# Mutating a minibinder against an Actinomycetes RES domain-containing protein

The target was a RES domain-containing protein from Actinomycetes.

Target sequence: MRVYRVHPWVEGADSRAPYGALFVPPGQGSGRWDNPDLYTLRYFSTTSVGAVAETYGSLARWSEGMLRVPHNAEAVAALSTYEIPDSSRLADLADPNVLLRLGVHRVTHIVERNKRRTQRLAANIHDSGEWDGITWWSYYHPSVTLVATWLDDEVTHVDTSALSIGGDTVQQAAQLIVREIRRGRMRREPH

Starting binder sequence: RKEVEELGPLEDHEDIDFPFSAIDEDGNIVRYSYDPDGDSEDDDIVVVFAYYPSEDRVYRVIFR

Structure prediction before any mutation:
Amino acid sequence: MRVYRVHPWVEGADSRAPYGALFVPPGQGSGRWDNPDLYTLRYFSTTSVGAVAETYGSLARWSEGMLRVPHNAEAVAALSTYEIPDSSRLADLADPNVLLRLGVHRVTHIVERNKRRTQRLAANIHDSGEWDGITWWSYYHPSVTLVATWLDDEVTHVDTSALSIGGDTVQQAAQLIVREIRRGRMRREPH
Amino acid sequence: RKEVEELGPLEDHEDIDFPFSAIDEDGNIVRYSYDPDGDSEDDDIVVVFAYYPSEDRVYRVIFR
């Protein structure tokens, strides 16, 4: 199954080193499904457009500045393509039968901003031993399907390309979630 | 050139996701997200929320 992620990238970096496509930074715990004491988690979208929309969806206005990587002028925002096994068992949180089995009685618990409840749900899904990850939908658009998996060693990196503000993927993501794109401005002279 | 404002521990900012990571100038792991309100007409300016797991502190950082 092909999946996608936007991440900071340096061309030629080792895939598991900082700025590589498979790098997982220490100190996970801020993500919706994170439980660093139980597993390493990787987050994806099932589409390239969805990965861009999920990454930048919090920004009301898009610009070239959003593609810059702070702290490293050699790094760029990049889109990577991955494969996870087609045999992967993903708990589909858009399926009412799955939600009932998990004891989830309110859909708002899936998308709530307080991560303690969502992280506890992810721990229960993991500890059941029946699942390799979770699928759910993006807050920004219901057509954007998201995937999180703890199958760390079974994720294969396929390809990476730098994002550009004028590129088709960024433009299509902006259209999908109705974001204005501001192109670069003429440079101003210093005083 | 950067401007830094301390915003306190992660628990006060549970509404912020930190999907990205970088290594700062001092070699520290930093997780970051773009500030939704950090709009600029200048492509040279980047505004982020930065979380340092080693000290449990969130900052707002403007890179010029």

All structures and binding effects described here were predicted by computation, and none was measured.

## 1. R31K

The mutation R31K left predicted binding about level with the starting design, which remained the running best. The binder's arginine had rested against target P25, whereas lysine hydrogen-bonded to the backbone of target G27, and binder P53 lost its contact with that glycine. One hold on this target loop apparently substituted for another.

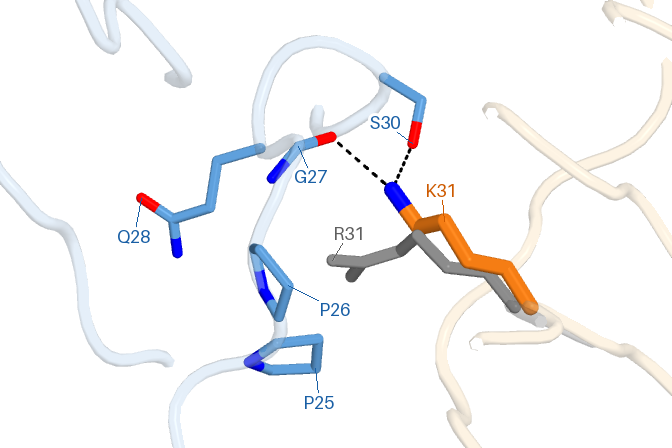
R31K beside target P25, P26 and G27, with the old side chain in gray, the new one in orange and target residues in blue. The close-ups each come from a single predicted structure, whose polar contacts are dashed; only those that persist from model to model count as bonds in the text.

## 2. S21A

With S21A, predicted affinity improved greatly, and the mutant became the running best. Both side chains, on the binder's second strand, lay against target P25. Alanine lacks serine's hydroxyl and probably suited the nonpolar proline ring better. Binder R31 also gained hydrogen bonds to the backbone of target P25 and P26, and the backbone of binder F18 bonded to target S30, although binder F20 left target V6.

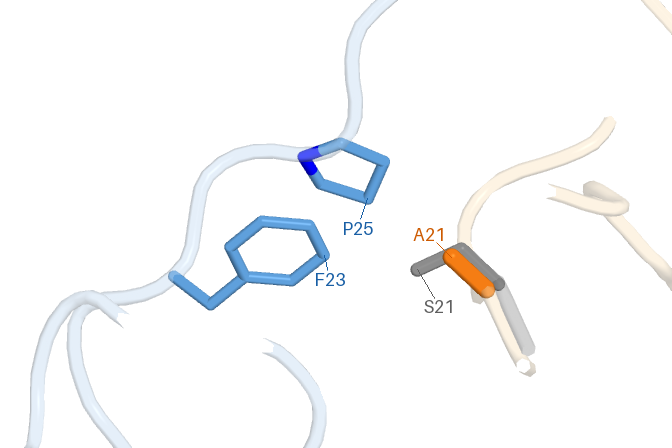
S21A with target F23 and P25.

## 3. A22S and I23V

Consider A22S with I23V, which together left modelled binding much as it was and were not kept. On the second strand, serine retained alanine's contact with target Y19 and exchanged packing against H71 for hydrogen bonds to Y19 and the P70 backbone. Valine, like isoleucine, met target P18 and Y19 and preserved a backbone hydrogen bond to Y19.

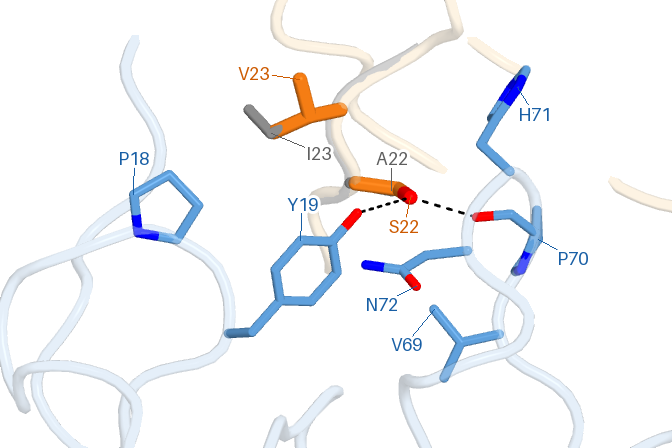
A22S and I23V among target P18, Y19, P70 and H71.

## 4. D39F

D39F was a large predicted regression from the running best. The aspartate, in a binder loop, had formed salt bridges with target R61 and R182, but phenylalanine only grazed A60 and R61. The binder shifted on the target, losing contacts with G65 and R68. This arginine-rich patch seemed to need a negative charge, which an aromatic ring could not supply.

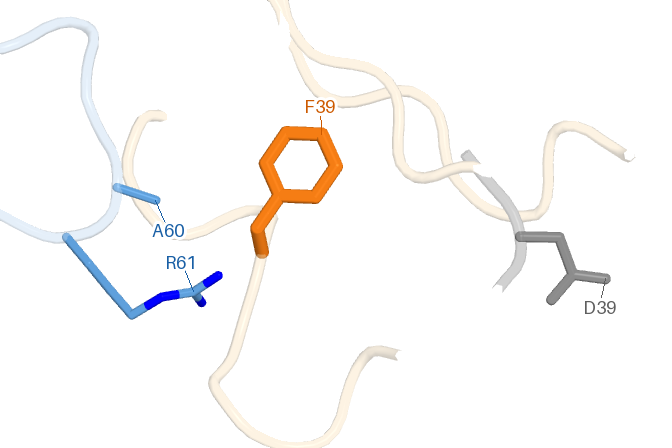
D39F near target A60 and R61, with the old binder superimposed on the new pose.

## 5. R1S

With R1S, computed affinity improved, and the mutation joined S21A in the running best. Neither residue at this first-strand position made a lasting contact with the target. Elsewhere, binder F18 settled against target S30, while binder D43, V48 and F63 lost contacts with target G65, P70 and R68, respectively. These changes did not readily explain the gain.

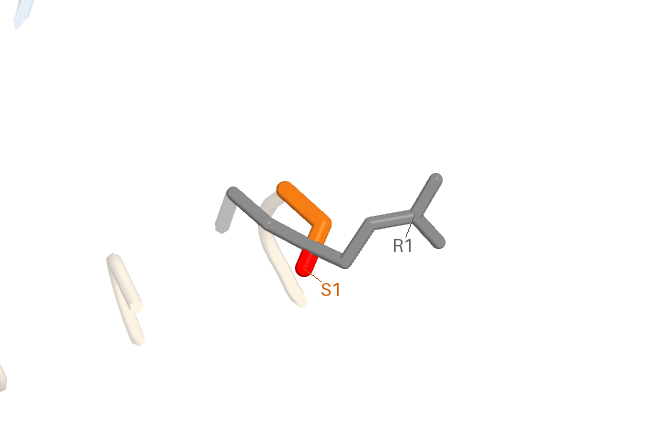
R1S, with no target residue near enough to be drawn.

## 6. I29Y

Consider I29Y, which sharply worsened predicted binding and was discarded. Isoleucine on the third strand had leaned on target P26, and tyrosine reached F23 as well. However, binder D24 and E25 lost their contacts with target H71, even as binder V30 gained one. The larger ring may have disturbed the surrounding fit, though the contacts did not clearly account for so large a loss.

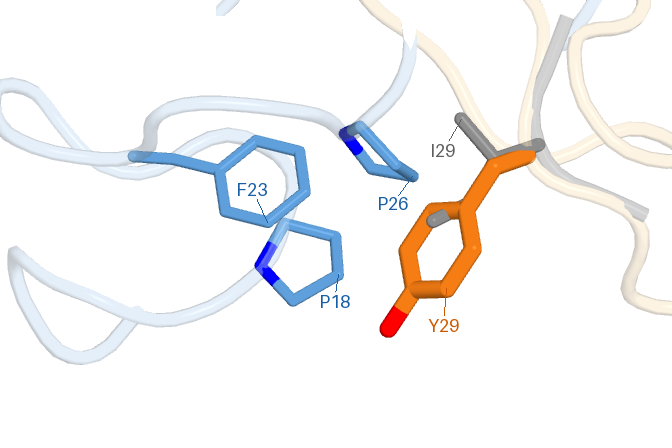
I29Y with target P18, F23 and P26.

## 7. L10V

L10V brought no appreciable predicted change from the running best and was not retained. The binder's loop leucine had only brushed target S30, and valine made no persistent contact, so there was presumably little to lose. A backbone hydrogen bond between binder D43 and target G65 returned without evident benefit.

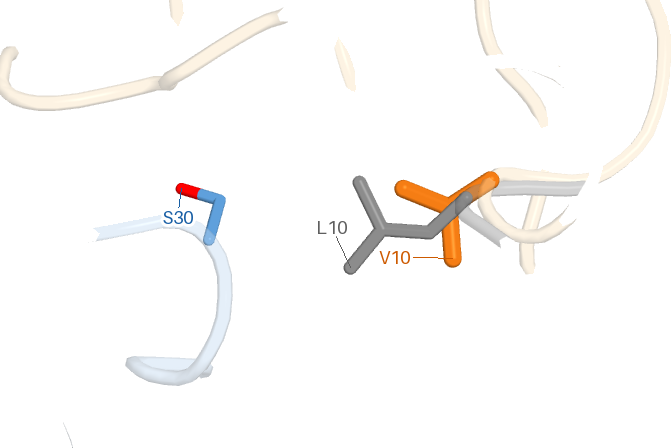
L10V near target S30.

## 8. Y34L and G38Y

With Y34L and G38Y, predicted affinity rose, and both entered the running best. On the third strand, leucine kept tyrosine's packing against target Y56, L59 and M66, a hydrophobic group suited to an aliphatic side chain, but gave up hydrogen bonds to the M66 and R68 backbone. Binder loop position 38 had no stable target contact before or after.

Elsewhere, binder F20, A21 and V30 gained packing against target V6, F23 and H71, respectively, while binder D17, D24 and E25 lost contacts. Neither mutation was tested alone, so neither could be given the credit.

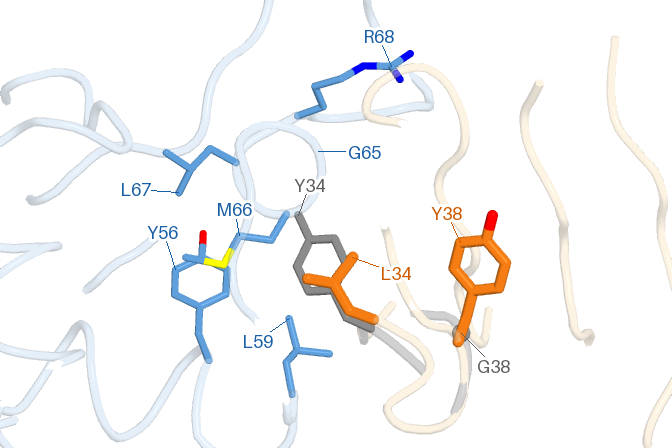
Y34L and G38Y, shown with target Y56, L59, M66 and R68.

## 9. R31A

Consider R31A, which weakened modelled binding and was dropped. The third-strand arginine had hydrogen-bonded to the backbone of target P25 and P26 and lain against P25 and G27. Alanine kept none of these contacts, probably because a methyl group was too short to reach the loop. Binder F20 and Y32 also lost some packing.

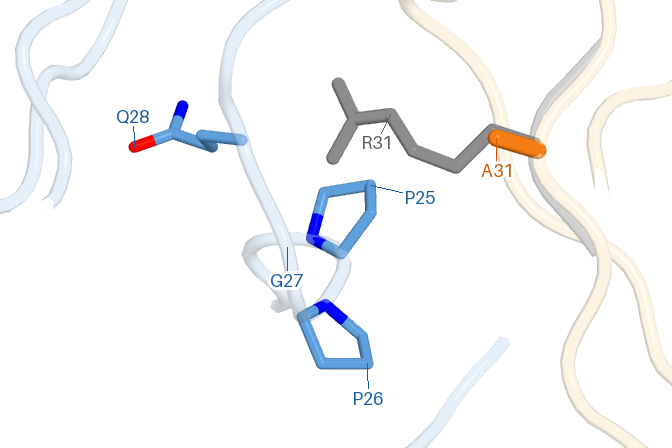
R31A beside target P25, P26, G27 and Q28.

## 10. P36H and E41Q

The pair P36H and E41Q was a predicted regression from the running best. Both lay in binder loop positions. Histidine touched target S58 as proline had. Glutamate had formed a salt bridge with target R61 and contacted R182 and R185, whereas neutral glutamine merely skimmed R182 and M186. The lost charge was a plausible cause, but the effect of replacing a rigid proline could not be separated from it.

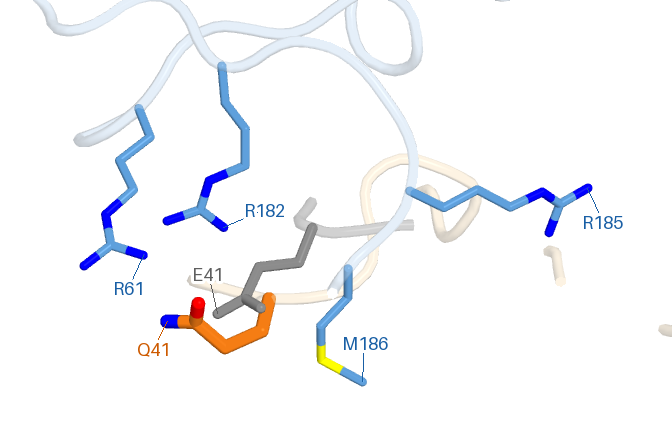
E41Q with target R61, R182, R185 and M186.

## 11. R31T

With R31T, computed affinity was about retained, and the running best kept its arginine. Threonine lost the hydrogen bonds to the target backbone but still pressed against P25. Taken with the lysine and alanine mutants, this suggested that binder position 31 needed some contact with the target loop, though not necessarily a positive charge.

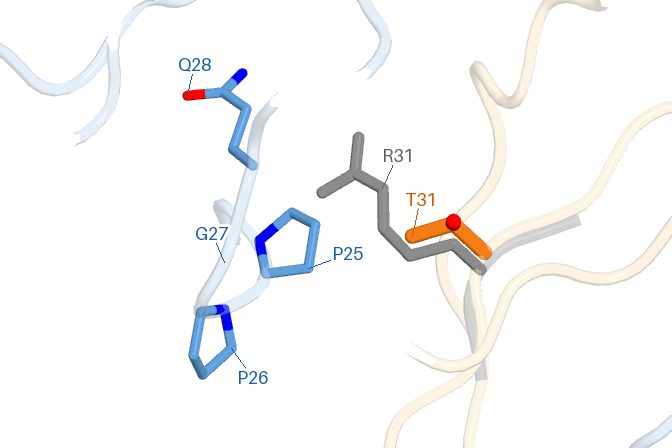
R31T beside target P25, P26, G27 and Q28.

## 12. A22V

Consider A22V, which worsened predicted binding and was set aside. Valine met the same target residues as alanine, Y19 and H71. However, binder F20, A21 and V30 came away from target V6, F23 and H71, while binder D24 and E25 regained H71. The branched side chain may have been too bulky to let the second strand lie close.

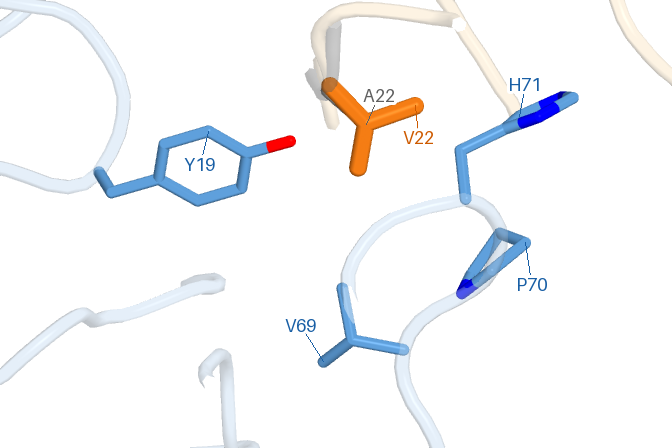
A22V among target Y19, V69, P70 and H71.

## 13. D17N

D17N produced essentially no predicted change, so the running best stood. In this binder loop, asparagine hydrogen-bonded to target S30 just as aspartate had. A serine can pair with either an amide or a carboxylate, which probably made the charge dispensable here.

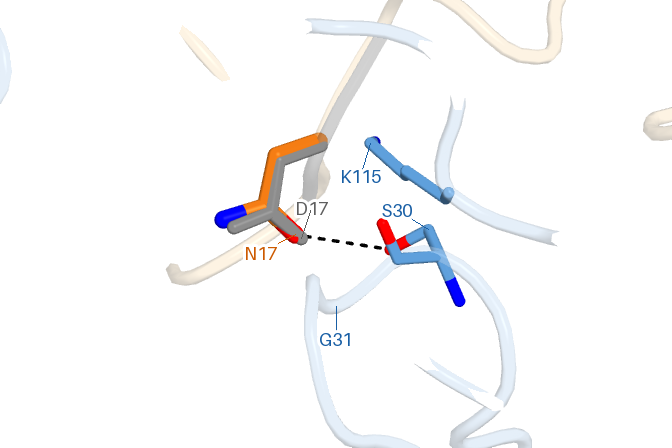
D17N with target S30, G31 and K115.

## 14. A22L and Y51L

With A22L and Y51L, predicted affinity fell far below that of the running best. Binder L22 met target P70 in place of Y19 and H71, and binder F20, A21 and V30 lost the same packing as in the A22V mutant. On the fourth strand, Y51L removed a glancing contact with target G27. Crowding at position 22 would fit the valine result, although Y51L could also have contributed.

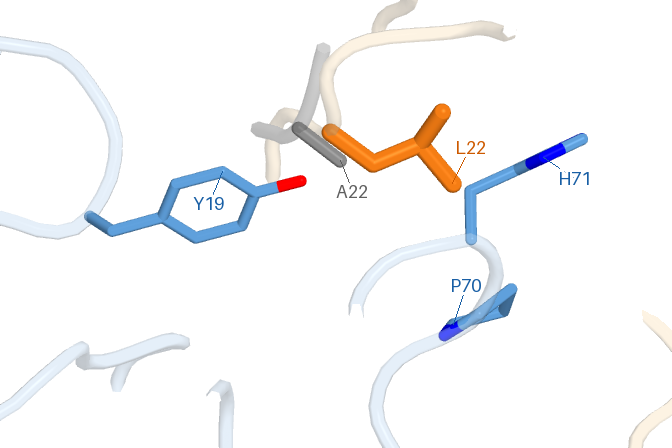
A22L with target Y19, P70 and H71.

## 15. L10V and E14L

Consider L10V with E14L, which left computed binding about the same and were not carried forward. Valine, like leucine, scarcely reached target S30. Binder E14 had only skirted target R113, N114 and K115, and its replacement lay against R116. This new loop contact brought no evident net advantage.

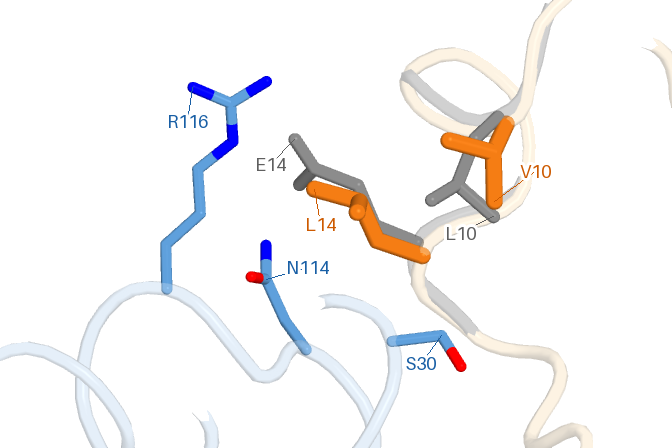
L10V and E14L with target S30, N114 and R116.

## 16. E41D

E41D was predicted to make no real difference, and the running best kept its glutamate. The shorter aspartate preserved the salt bridge with target R61 and added one with R182, while its backbone hydrogen bond moved from target R185 to R182. Beside the mutant containing E41Q, this suggested that charge mattered more here than length.

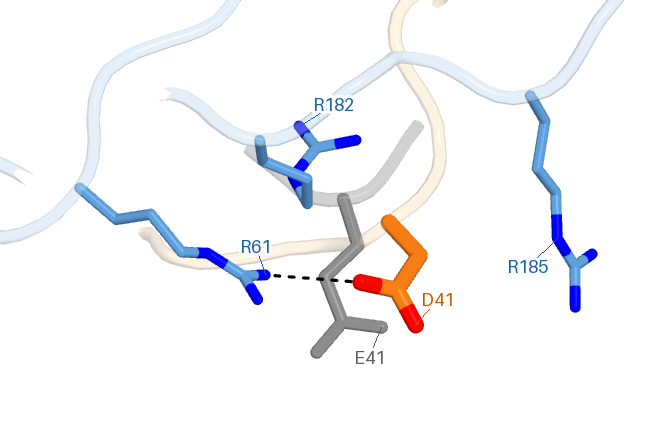
E41D with target R61, R182 and R185.

## 17. V48M

With V48M, modelled affinity stayed near that of the running best, which was not replaced. Valine on the fourth strand had hardly reached target P70 and H71, and the longer methionine rested on both. Binder Y32 lost its own contact with P70, so gain and loss may have cancelled.

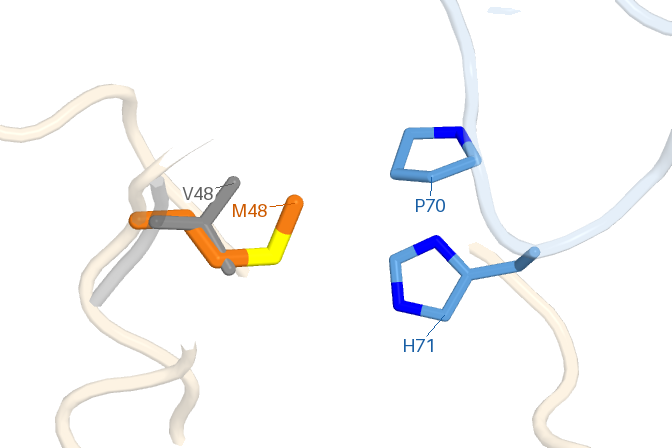
V48M beside target P70 and H71.

## 18. L10M

Consider L10M, which left predicted binding essentially unaltered and was not adopted. Methionine made fuller contact with target S30 than leucine had, and binder V46 gained contact with target G65. As with valine, the side chain at this loop position seemed to matter little.

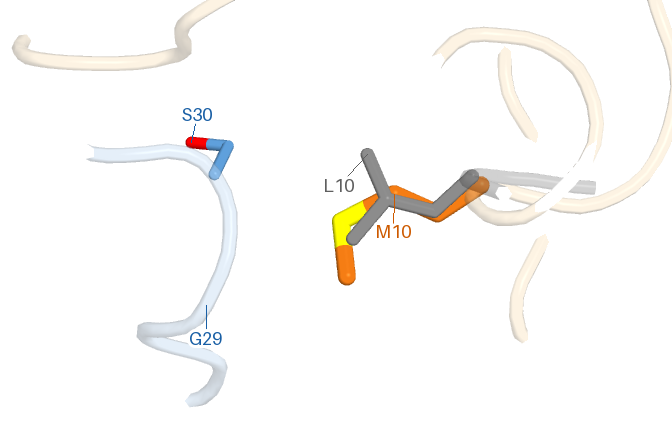
L10M near target G29 and S30.

## The best design and what the target favored

The best design carried R1S, S21A, Y34L and G38Y. It was predicted to bind far better than the starting design, and its interface was modelled with confidence.

Final binder sequence: SKEVEELGPLEDHEDIDFPFAAIDEDGNIVRYSLDPDYDSEDDDIVVVFAYYPSEDRVYRVIFR

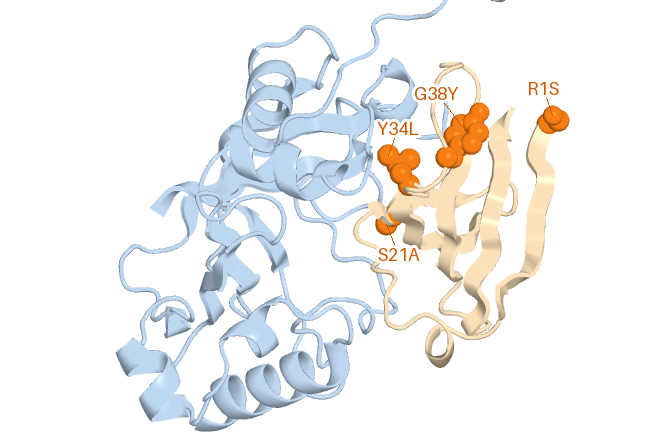
The whole final complex, with the target in pale blue, the binder in pale orange and the side chains that differ from the start as orange spheres.

The predictions favored close, largely nonpolar packing along the binder's strands. Binder F20 lay against target V6, H7, P8 and T55, and binder L34 against Y56, L59 and M66, although F20 was never varied and L34 arrived only alongside Y38. Small residues suited binder positions 21 and 22, with alanine much preferred to serine against target P25. Position 29 favored isoleucine over tyrosine, and position 31 accepted arginine, lysine or threonine, each of which reached the target's P25 to G27 loop.

Opposite target R61, R182 and R185, the predictions favored an acidic binder loop, with aspartate at 39 and either glutamate or aspartate at 41. Binder positions 10, 14, 17 and 48 tolerated the substitutions tried. The changes to avoid, on this computed evidence, were added bulk at 22, tyrosine at 29, truncation to alanine at 31, and loss of the negative charges facing the target's arginines.